# Designing a minibinder against a Mycobacteriales transposase

## The site

The chemical problem at this site is that greasy and charged side chains lie close together. A helical stretch and a neighbouring loop offer aliphatic and aromatic surface among lysine, arginine and aspartate. A binder has to cover the nonpolar parts without stranding a charge away from water or setting like charges side by side.

The target is a transposase family protein from Mycobacteriales, possibly a single domain of it, and the binder is a 66-residue helical miniprotein. Every structure and binding effect described here is computed, and none is measured.

Target sequence: MKPTGNLVADTICRTAEIGLAITGAADAGPLTIIEATPVAVIGVCPDCGQPGKLRDHTTRQLVDLPVVGFPTRLHVKVPRFRCTAASCKRKIFQESLTCADDGSKLTYRVTRWILQRLAIDRMSVSATAKALG

Starting binder: NNYSEAEKKILAKYMSNIKKYAKKKKKKGSLSESEAEALRNMVDVLKKHMKKDDFEDFLEELLEYL

Folding the sequences together gives this model.
Amino acid sequence: MKPTGNLVADTICRTAEIGLAITGAADAGPLTIIEATPVAVIGVCPDCGQPGKLRDHTTRQLVDLPVVGFPTRLHVKVPRFRCTAASCKRKIFQESLTCADDGSKLTYRVTRWILQRLAIDRMSVSATAKALG
Amino acid sequence: NNYSEAEKKILAKYMSNIKKYAKKKKKKGSLSESEAEALRNMVDVLKKHMKKDDFEDFLEELLEYL
């Protein structure tokens, strides 16, 4: 097991918490782009449960929490696999991420953040005081 | 586009009102208790009745107001 260096960007973005390792970053004007890969790859067909054979990679773009006030987009390089099980009808599958539903454009944590920000006033004073009781 | 004309009108009205409240909250720092409840209910309605992709596009748009 190798120790993983904690880069400043990893600490600021908390990418290990969402199962990603940062591989790069870019300033795209008003947008920060974070390049990343999944920390763990399982590579198991969702239909039959058998290991697939690596086929290629695709980039999955996800909206994530702003970094230092700038909108942030993750570009995650995700492996795709071919299912080789003879009885399985699935041909190709993409590694699922722990940070977002398949096909989603937002990470779970930014979705939660948006919804919580919309509701903050409802819970700001009275509910917080009572909960801390 | 799989929404009926009635659904399109309702969803558009909800989206417009949600943006209005989000802008108000950002400008004033808070909403009244009744406004916050209305905002939450409208978001829940959109989440329930919009296609996932459309709802996520709307959430991404809202992020600019937060």

The starting design has no reliable modelled placement on the target. Each round makes replacements in the best design so far, called the incumbent, and is judged against it.

## The binder's loops and helices 2 and 3

Round 1 combines L31F in a loop, R40Y in helix 2 and L66A at the C-terminus. This variant is predicted to bind more weakly than the starting design. Neither has a trustworthy pose, so contacts cannot explain what the added aromatic rings or the shortened terminal side chain do.

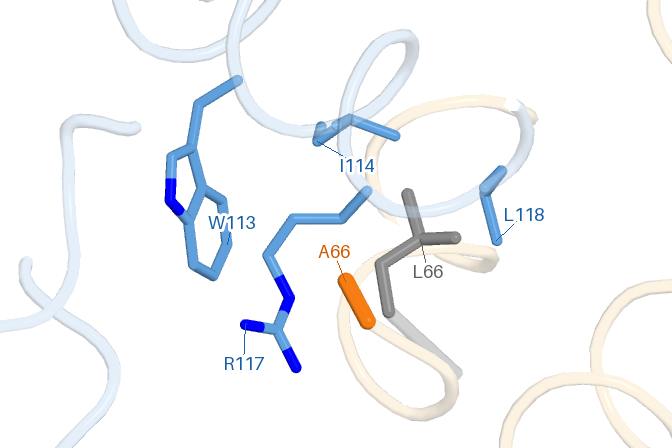
L66A near target W113, I114, R117 and L118, with the old side chain in gray, the new one in orange and target residues in blue. Only one of the repeated predictions is pictured each time, with dashes for its possible hydrogen bonds; the text follows the consensus of the predictions, so the two can differ.

In round 2, when E56H is applied to helix 3, contact with the target should weaken. An acid gives way to a mostly neutral ring, but the complex remains too uncertain to interpret. The starting design is still the incumbent.

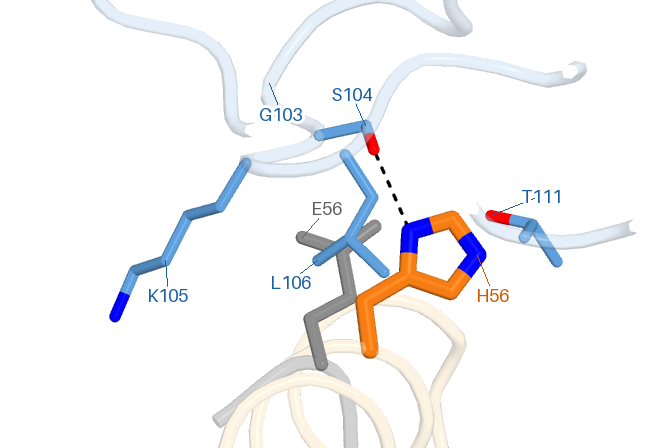
E56H with target S104, K105, L106 and T111.

Round 3 makes E60I, also in helix 3, and this form is predicted to grip the target far more tightly. A definite pose emerges, with the new isoleucine resting against target V63, K105 and L106. The likely reason is that a branched hydrocarbon can cover valine, leucine and the aliphatic stem of lysine, whereas glutamate is costly to shield from water. E60I is carried forward.

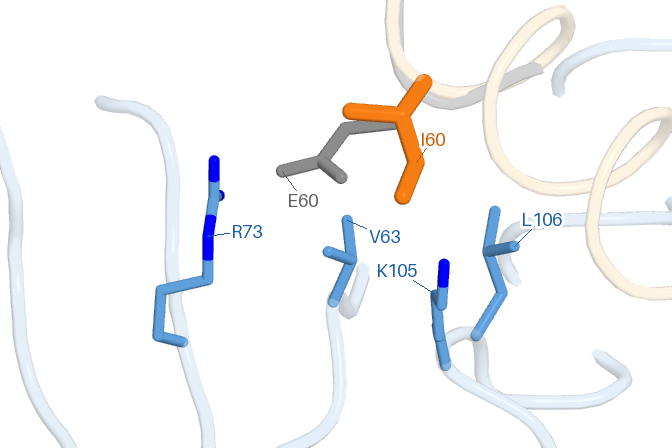
E60I with target V63, R73, K105 and L106.

Round 4 makes L63A, a turn further along helix 3. The variant is expected to show much weaker binding than the incumbent. The binder's leucine lies against target W113 and I114, while alanine reaches only I114. The pose shifts, and although binder L66 picks up target L118, that apparently cannot repay uncovering the tryptophan. Leucine stays.

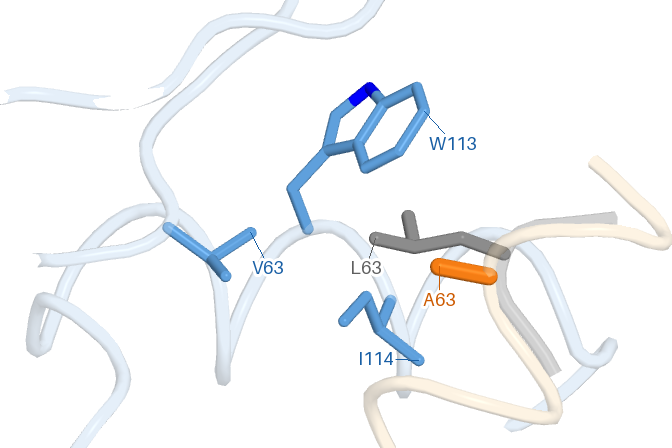
Binder L63A with target V63, W113 and I114.

## Around the target's arginines

Round 5 brings together Y3E near the N-terminus, K25A in helix 1 and S30G in the following loop. With these applied, contact with the target should weaken sharply. Binder position 3 makes no lasting contact either way, and G30 only grazes target R122. Binder K25 donates a hydrogen bond to the backbone of target R117, which alanine cannot do, and A25 sits against R122 instead. The lost bond is a plausible cause, though the three replacements cannot be separated.

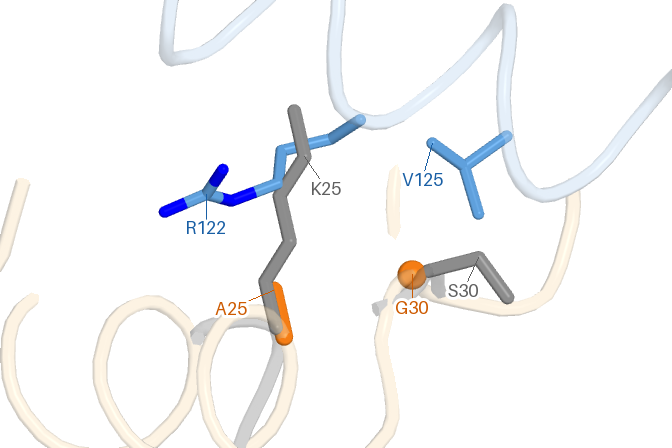
K25A and S30G with target R122 and V125, the old binder laid onto the new pose.

Round 6 pairs R40Q in helix 2 with L63M in helix 3, and this form is predicted to hold the target more tightly. Binder R40 sits close to target R122, positive beside positive; neutral glutamine removes that pairing and lightly brushes target A119. The long, flexible methionine keeps target W113 and I114 and extends to target V63, P66 and V110. Binder L66 also gains target L118. Less repulsion and wider nonpolar coverage could each explain the result, and both replacements enter the incumbent.

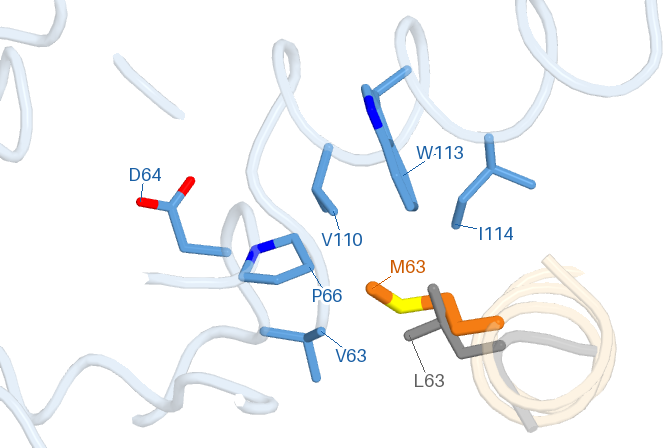
Binder L63M with target V63, D64, P66, V110, W113 and I114.

## Helix 2 and its surroundings

Round 7 makes V43T in helix 2 and D57Q in helix 3. The variant is expected to bind far more weakly. Threonine skims target L115 and L118 as valine does, but brings a hydroxyl to a greasy spot. Glutamine gives up the salt bridge from binder D57 to target K105, and binder L66 loses target L118. Either the added polarity or the missing charge may be responsible.

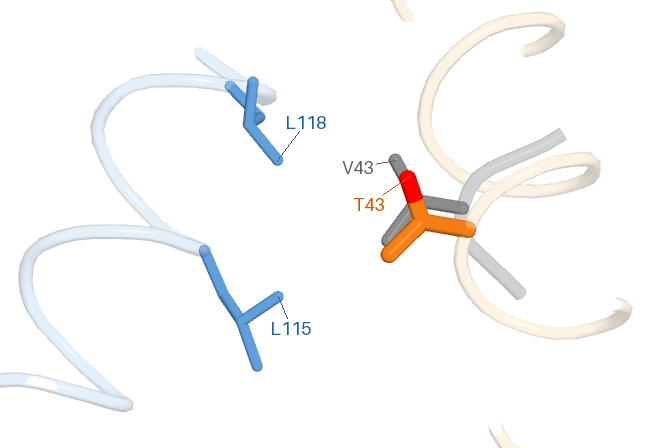
V43T with target L115 and L118.

In round 8, when D44E is applied to helix 2, the modelled strength of contact should persist about unchanged. Neither acid engages the target consistently, so an extra methylene has little to act on. The incumbent keeps aspartate.

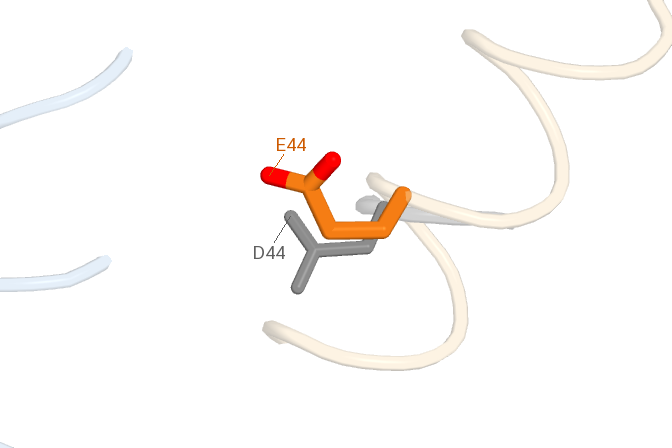
D44E, with no target residue close enough to be drawn.

Round 9 combines K25R with D44E, and this form is modelled as gripping about as tightly as the incumbent. Binder K25 hydrogen bonds to the backbone of target R117 and A119; arginine keeps only the R117 bond, while lying along R117 and L118. Binder E44 meets target M123 and binder V43 meets target I120, but binder K52 loses its hydrogen bond to target S104. Gains and losses appear to cancel, and the pair is not adopted.

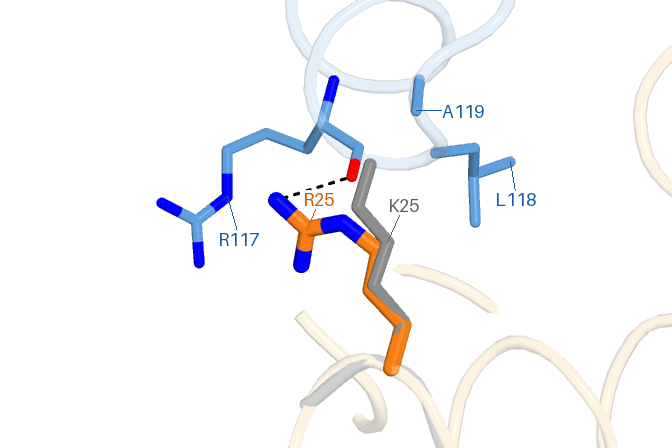
K25R with target R117, L118 and A119, the old binder laid onto the new pose.

## The binder's C-terminus and helices 1 and 2

Round 10 makes L66P at the C-terminus. The variant is predicted to show much weaker binding. The leucine covers target W113, I114, R117 and L118, and its backbone hydrogen bonds to R117. Proline holds none of these contacts, probably because its short ring lacks the reach and constrains the backbone. New contacts from binder K25 to target R117 and A119, and from binder Q40 to target I120, do not compensate.

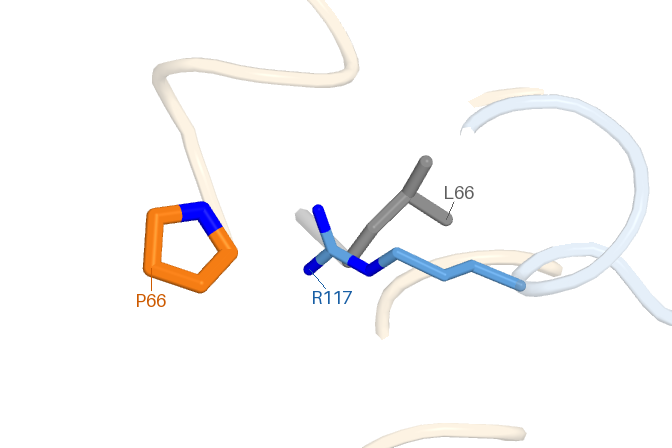
Binder L66P with target R117, the old binder laid onto the new pose.

Round 11 applies A22V in helix 1 with E37I and D44E in helix 2, and computed binding should remain roughly level. Binder position 22 only grazes target L118 with either side chain, and position 44 stays clear of the target. Binder E37 lies against target R122, a contact that isoleucine drops. Binder V43 gains target L118 and binder L59 gains target L106, while the K52 bond to target S104 and the L66 contact with target L118 disappear. The incumbent stands.

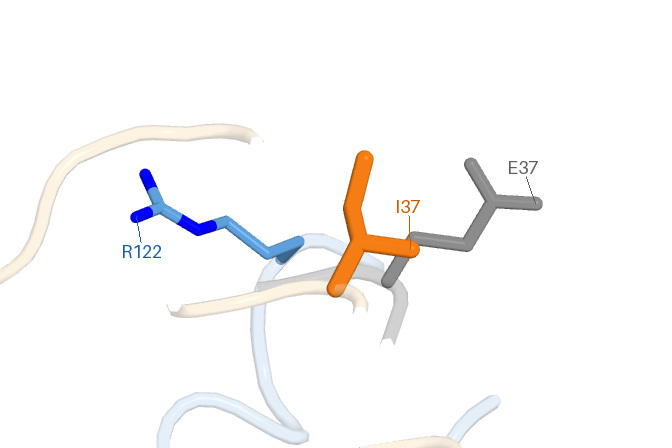
E37I with target R122.

Round 12 combines A22V, K25R and D44E, a form predicted to grip the target more tightly. Binder R25 trades the lysine's backbone hydrogen bonds for a salt bridge to target D121 and contact with target I120. The backbone of binder L31 also bonds to D121, binder A36 settles against it, and binder Q40 bonds to the backbone of target L118. Binder K52 again loses target S104, and binder L66 loses target L118.

Only A22V distinguishes this variant from round 9, yet V22 still just grazes target L118 and E44 has no lasting partner. The valine may act indirectly, shifting helix 1 so that arginine can meet D121, though its own contacts do not show this. All three replacements are carried forward.

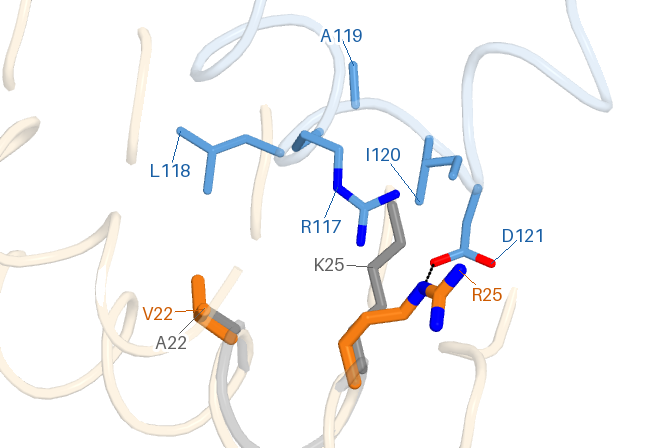
K25R and A22V with target R117, L118, A119, I120 and D121.

## The flanks of the site

Round 13 makes R25V, Q40E and I60E, one in each helix. The variant is expected to bind far more weakly than the incumbent, and it cannot be placed reliably. Valine cannot form the salt bridge to target D121, and glutamate lacks the amide with which Q40 can donate to the backbone of target L118. I60E returns a charge to the patch at target V63, K105 and L106. That reversal is a strong suspect given round 3, but it is not isolated here.

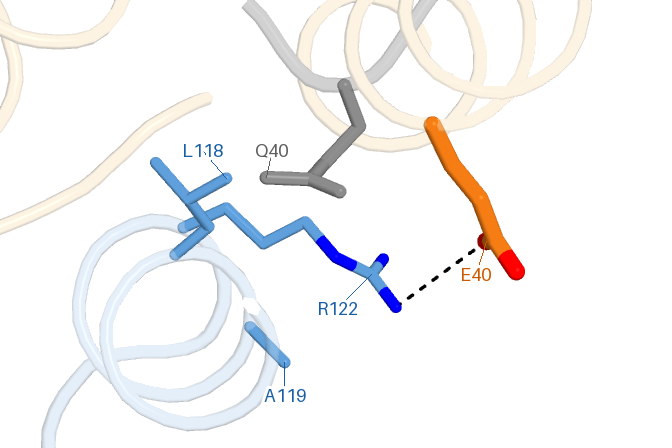
Q40E with target L118, A119 and R122.

In round 14, when K8M and Y21L are applied to helix 1, contact with the target should stay much the same. Neither position engages the target before or after, which probably explains the indifference. Neither replacement is kept.

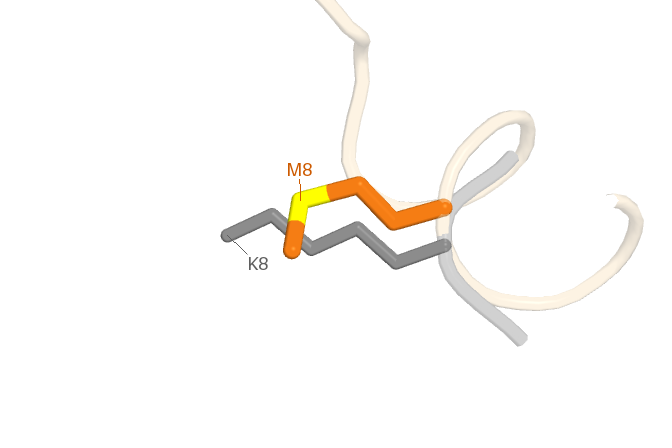
K8M, with no target residue close enough to be drawn.

Round 15 pairs E56T with D57E in helix 3, and this form is expected to grip far less tightly. Binder E56 lies against target S104 and L106 and hydrogen bonds to S104 and the backbone of K105. The shorter threonine keeps only L106, while E57 preserves the salt bridge to K105. Across the interface, binder R25, L31 and A36 all lose target D121. Losing the E56 bonds may unsettle the whole binder, although the longer acid at 57 could contribute.

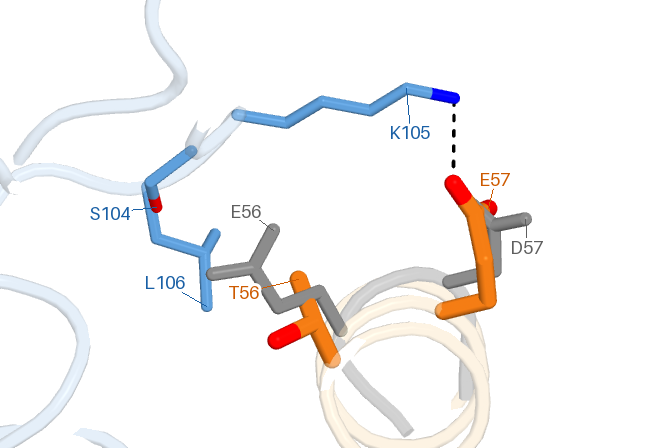
E56T and D57E with target S104, K105 and L106.

## Along helix 3 to the C-terminus

Round 16 makes R25H in helix 1, D53H in helix 3 and L66D at the C-terminus. The variant is predicted to show far weaker binding, and its pose is unresolved. The histidines replace the charged partners of target D121 and K105, respectively, while aspartate puts a charge where leucine covers target W113 and I114. Any of these could be costly.

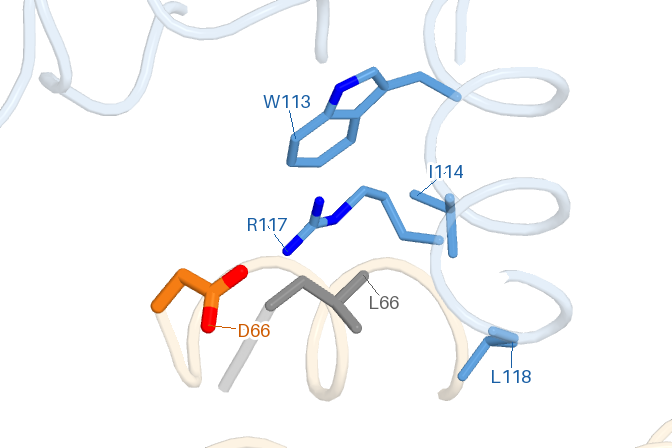
L66D with target W113, I114, R117 and L118, the variant laid onto the earlier design's pose.

In round 17, when E64P is applied to helix 3, binding is expected to persist at about the same strength. Binder position 64 has no regular target partner, though binder Q40 loses its bond to the backbone of target L118. Proline usually disrupts helices and is perhaps tolerated because this one is ending. Glutamate stays.

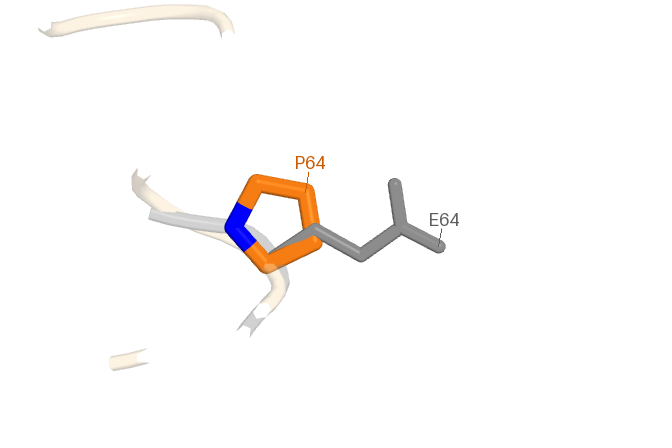
Binder E64P, with no target residue close enough to be drawn.

Round 18 combines D57E and L59F in helix 3 with L66R, a form predicted to grip far less tightly. No dependable pose remains. Phenylalanine may crowd the space where binder L59 meets target L106 and I114, and arginine at 66 could repel target R117. D57E lengthens the partner of target K105. The individual effects are unknown.

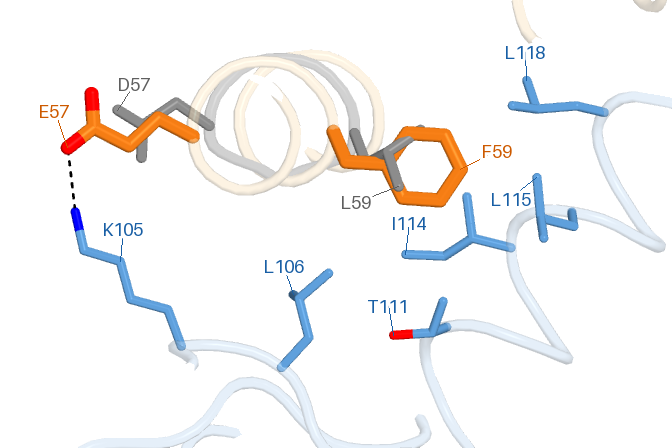
L59F and D57E with target K105, L106, T111, I114, L115 and L118.

## What this target wants

The best design overall comes from round 12 and carries A22V, K25R, R40Q, D44E, E60I and L63M. It is predicted to bind far better than the starting design, and its modelled interface is confident.

Final binder: NNYSEAEKKILAKYMSNIKKYVKKRKKKGSLSESEAEALQNMVEVLKKHMKKDDFEDFLIELMEYL

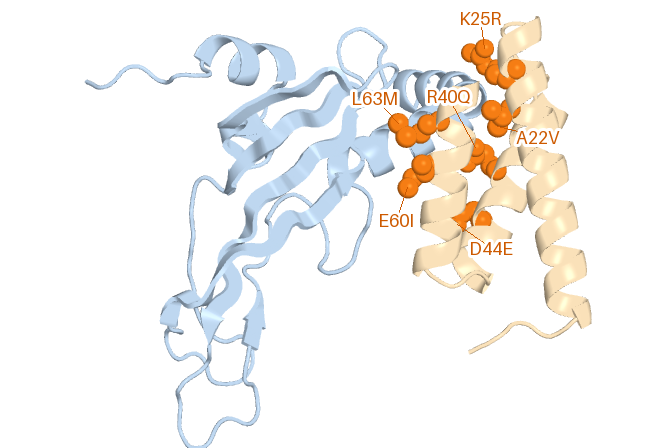
The whole final complex, with the target in pale blue, the binder in pale orange and side chains that differ from the start as orange spheres.

The predictions favor a sizeable nonpolar face along helix 3 and the C-terminus. Binder I60 covers target V63, K105 and L106; binder M63 covers target V63, V110, W113 and I114; and binder L66 covers target W113, I114 and R117. Single replacements support the importance of these three positions. Binder L59 adds target L106 and I114, while binder V43 and L62 meet target L118.

Around that face, the models favor matched polar groups, though the evidence comes mostly from combined replacements. Binder D53 and D57 pair with target K105, binder E56 bonds to target S104 and the K105 backbone, and binder K52 pairs with target D101. On the other flank, binder R25, in the company of V22, pairs with target D121, which also meets binder A36 and the L31 backbone. Neutral Q40 suits the space beside target R122.

The predictions argue against glutamate at binder position 60, alanine at 63, any tested substitute for L66 or E56, and, less certainly, arginine at 40 or changes to D57. The replacements tried at binder positions 8, 21, 44 and 64 have little predicted effect when the rest of the design is left alone.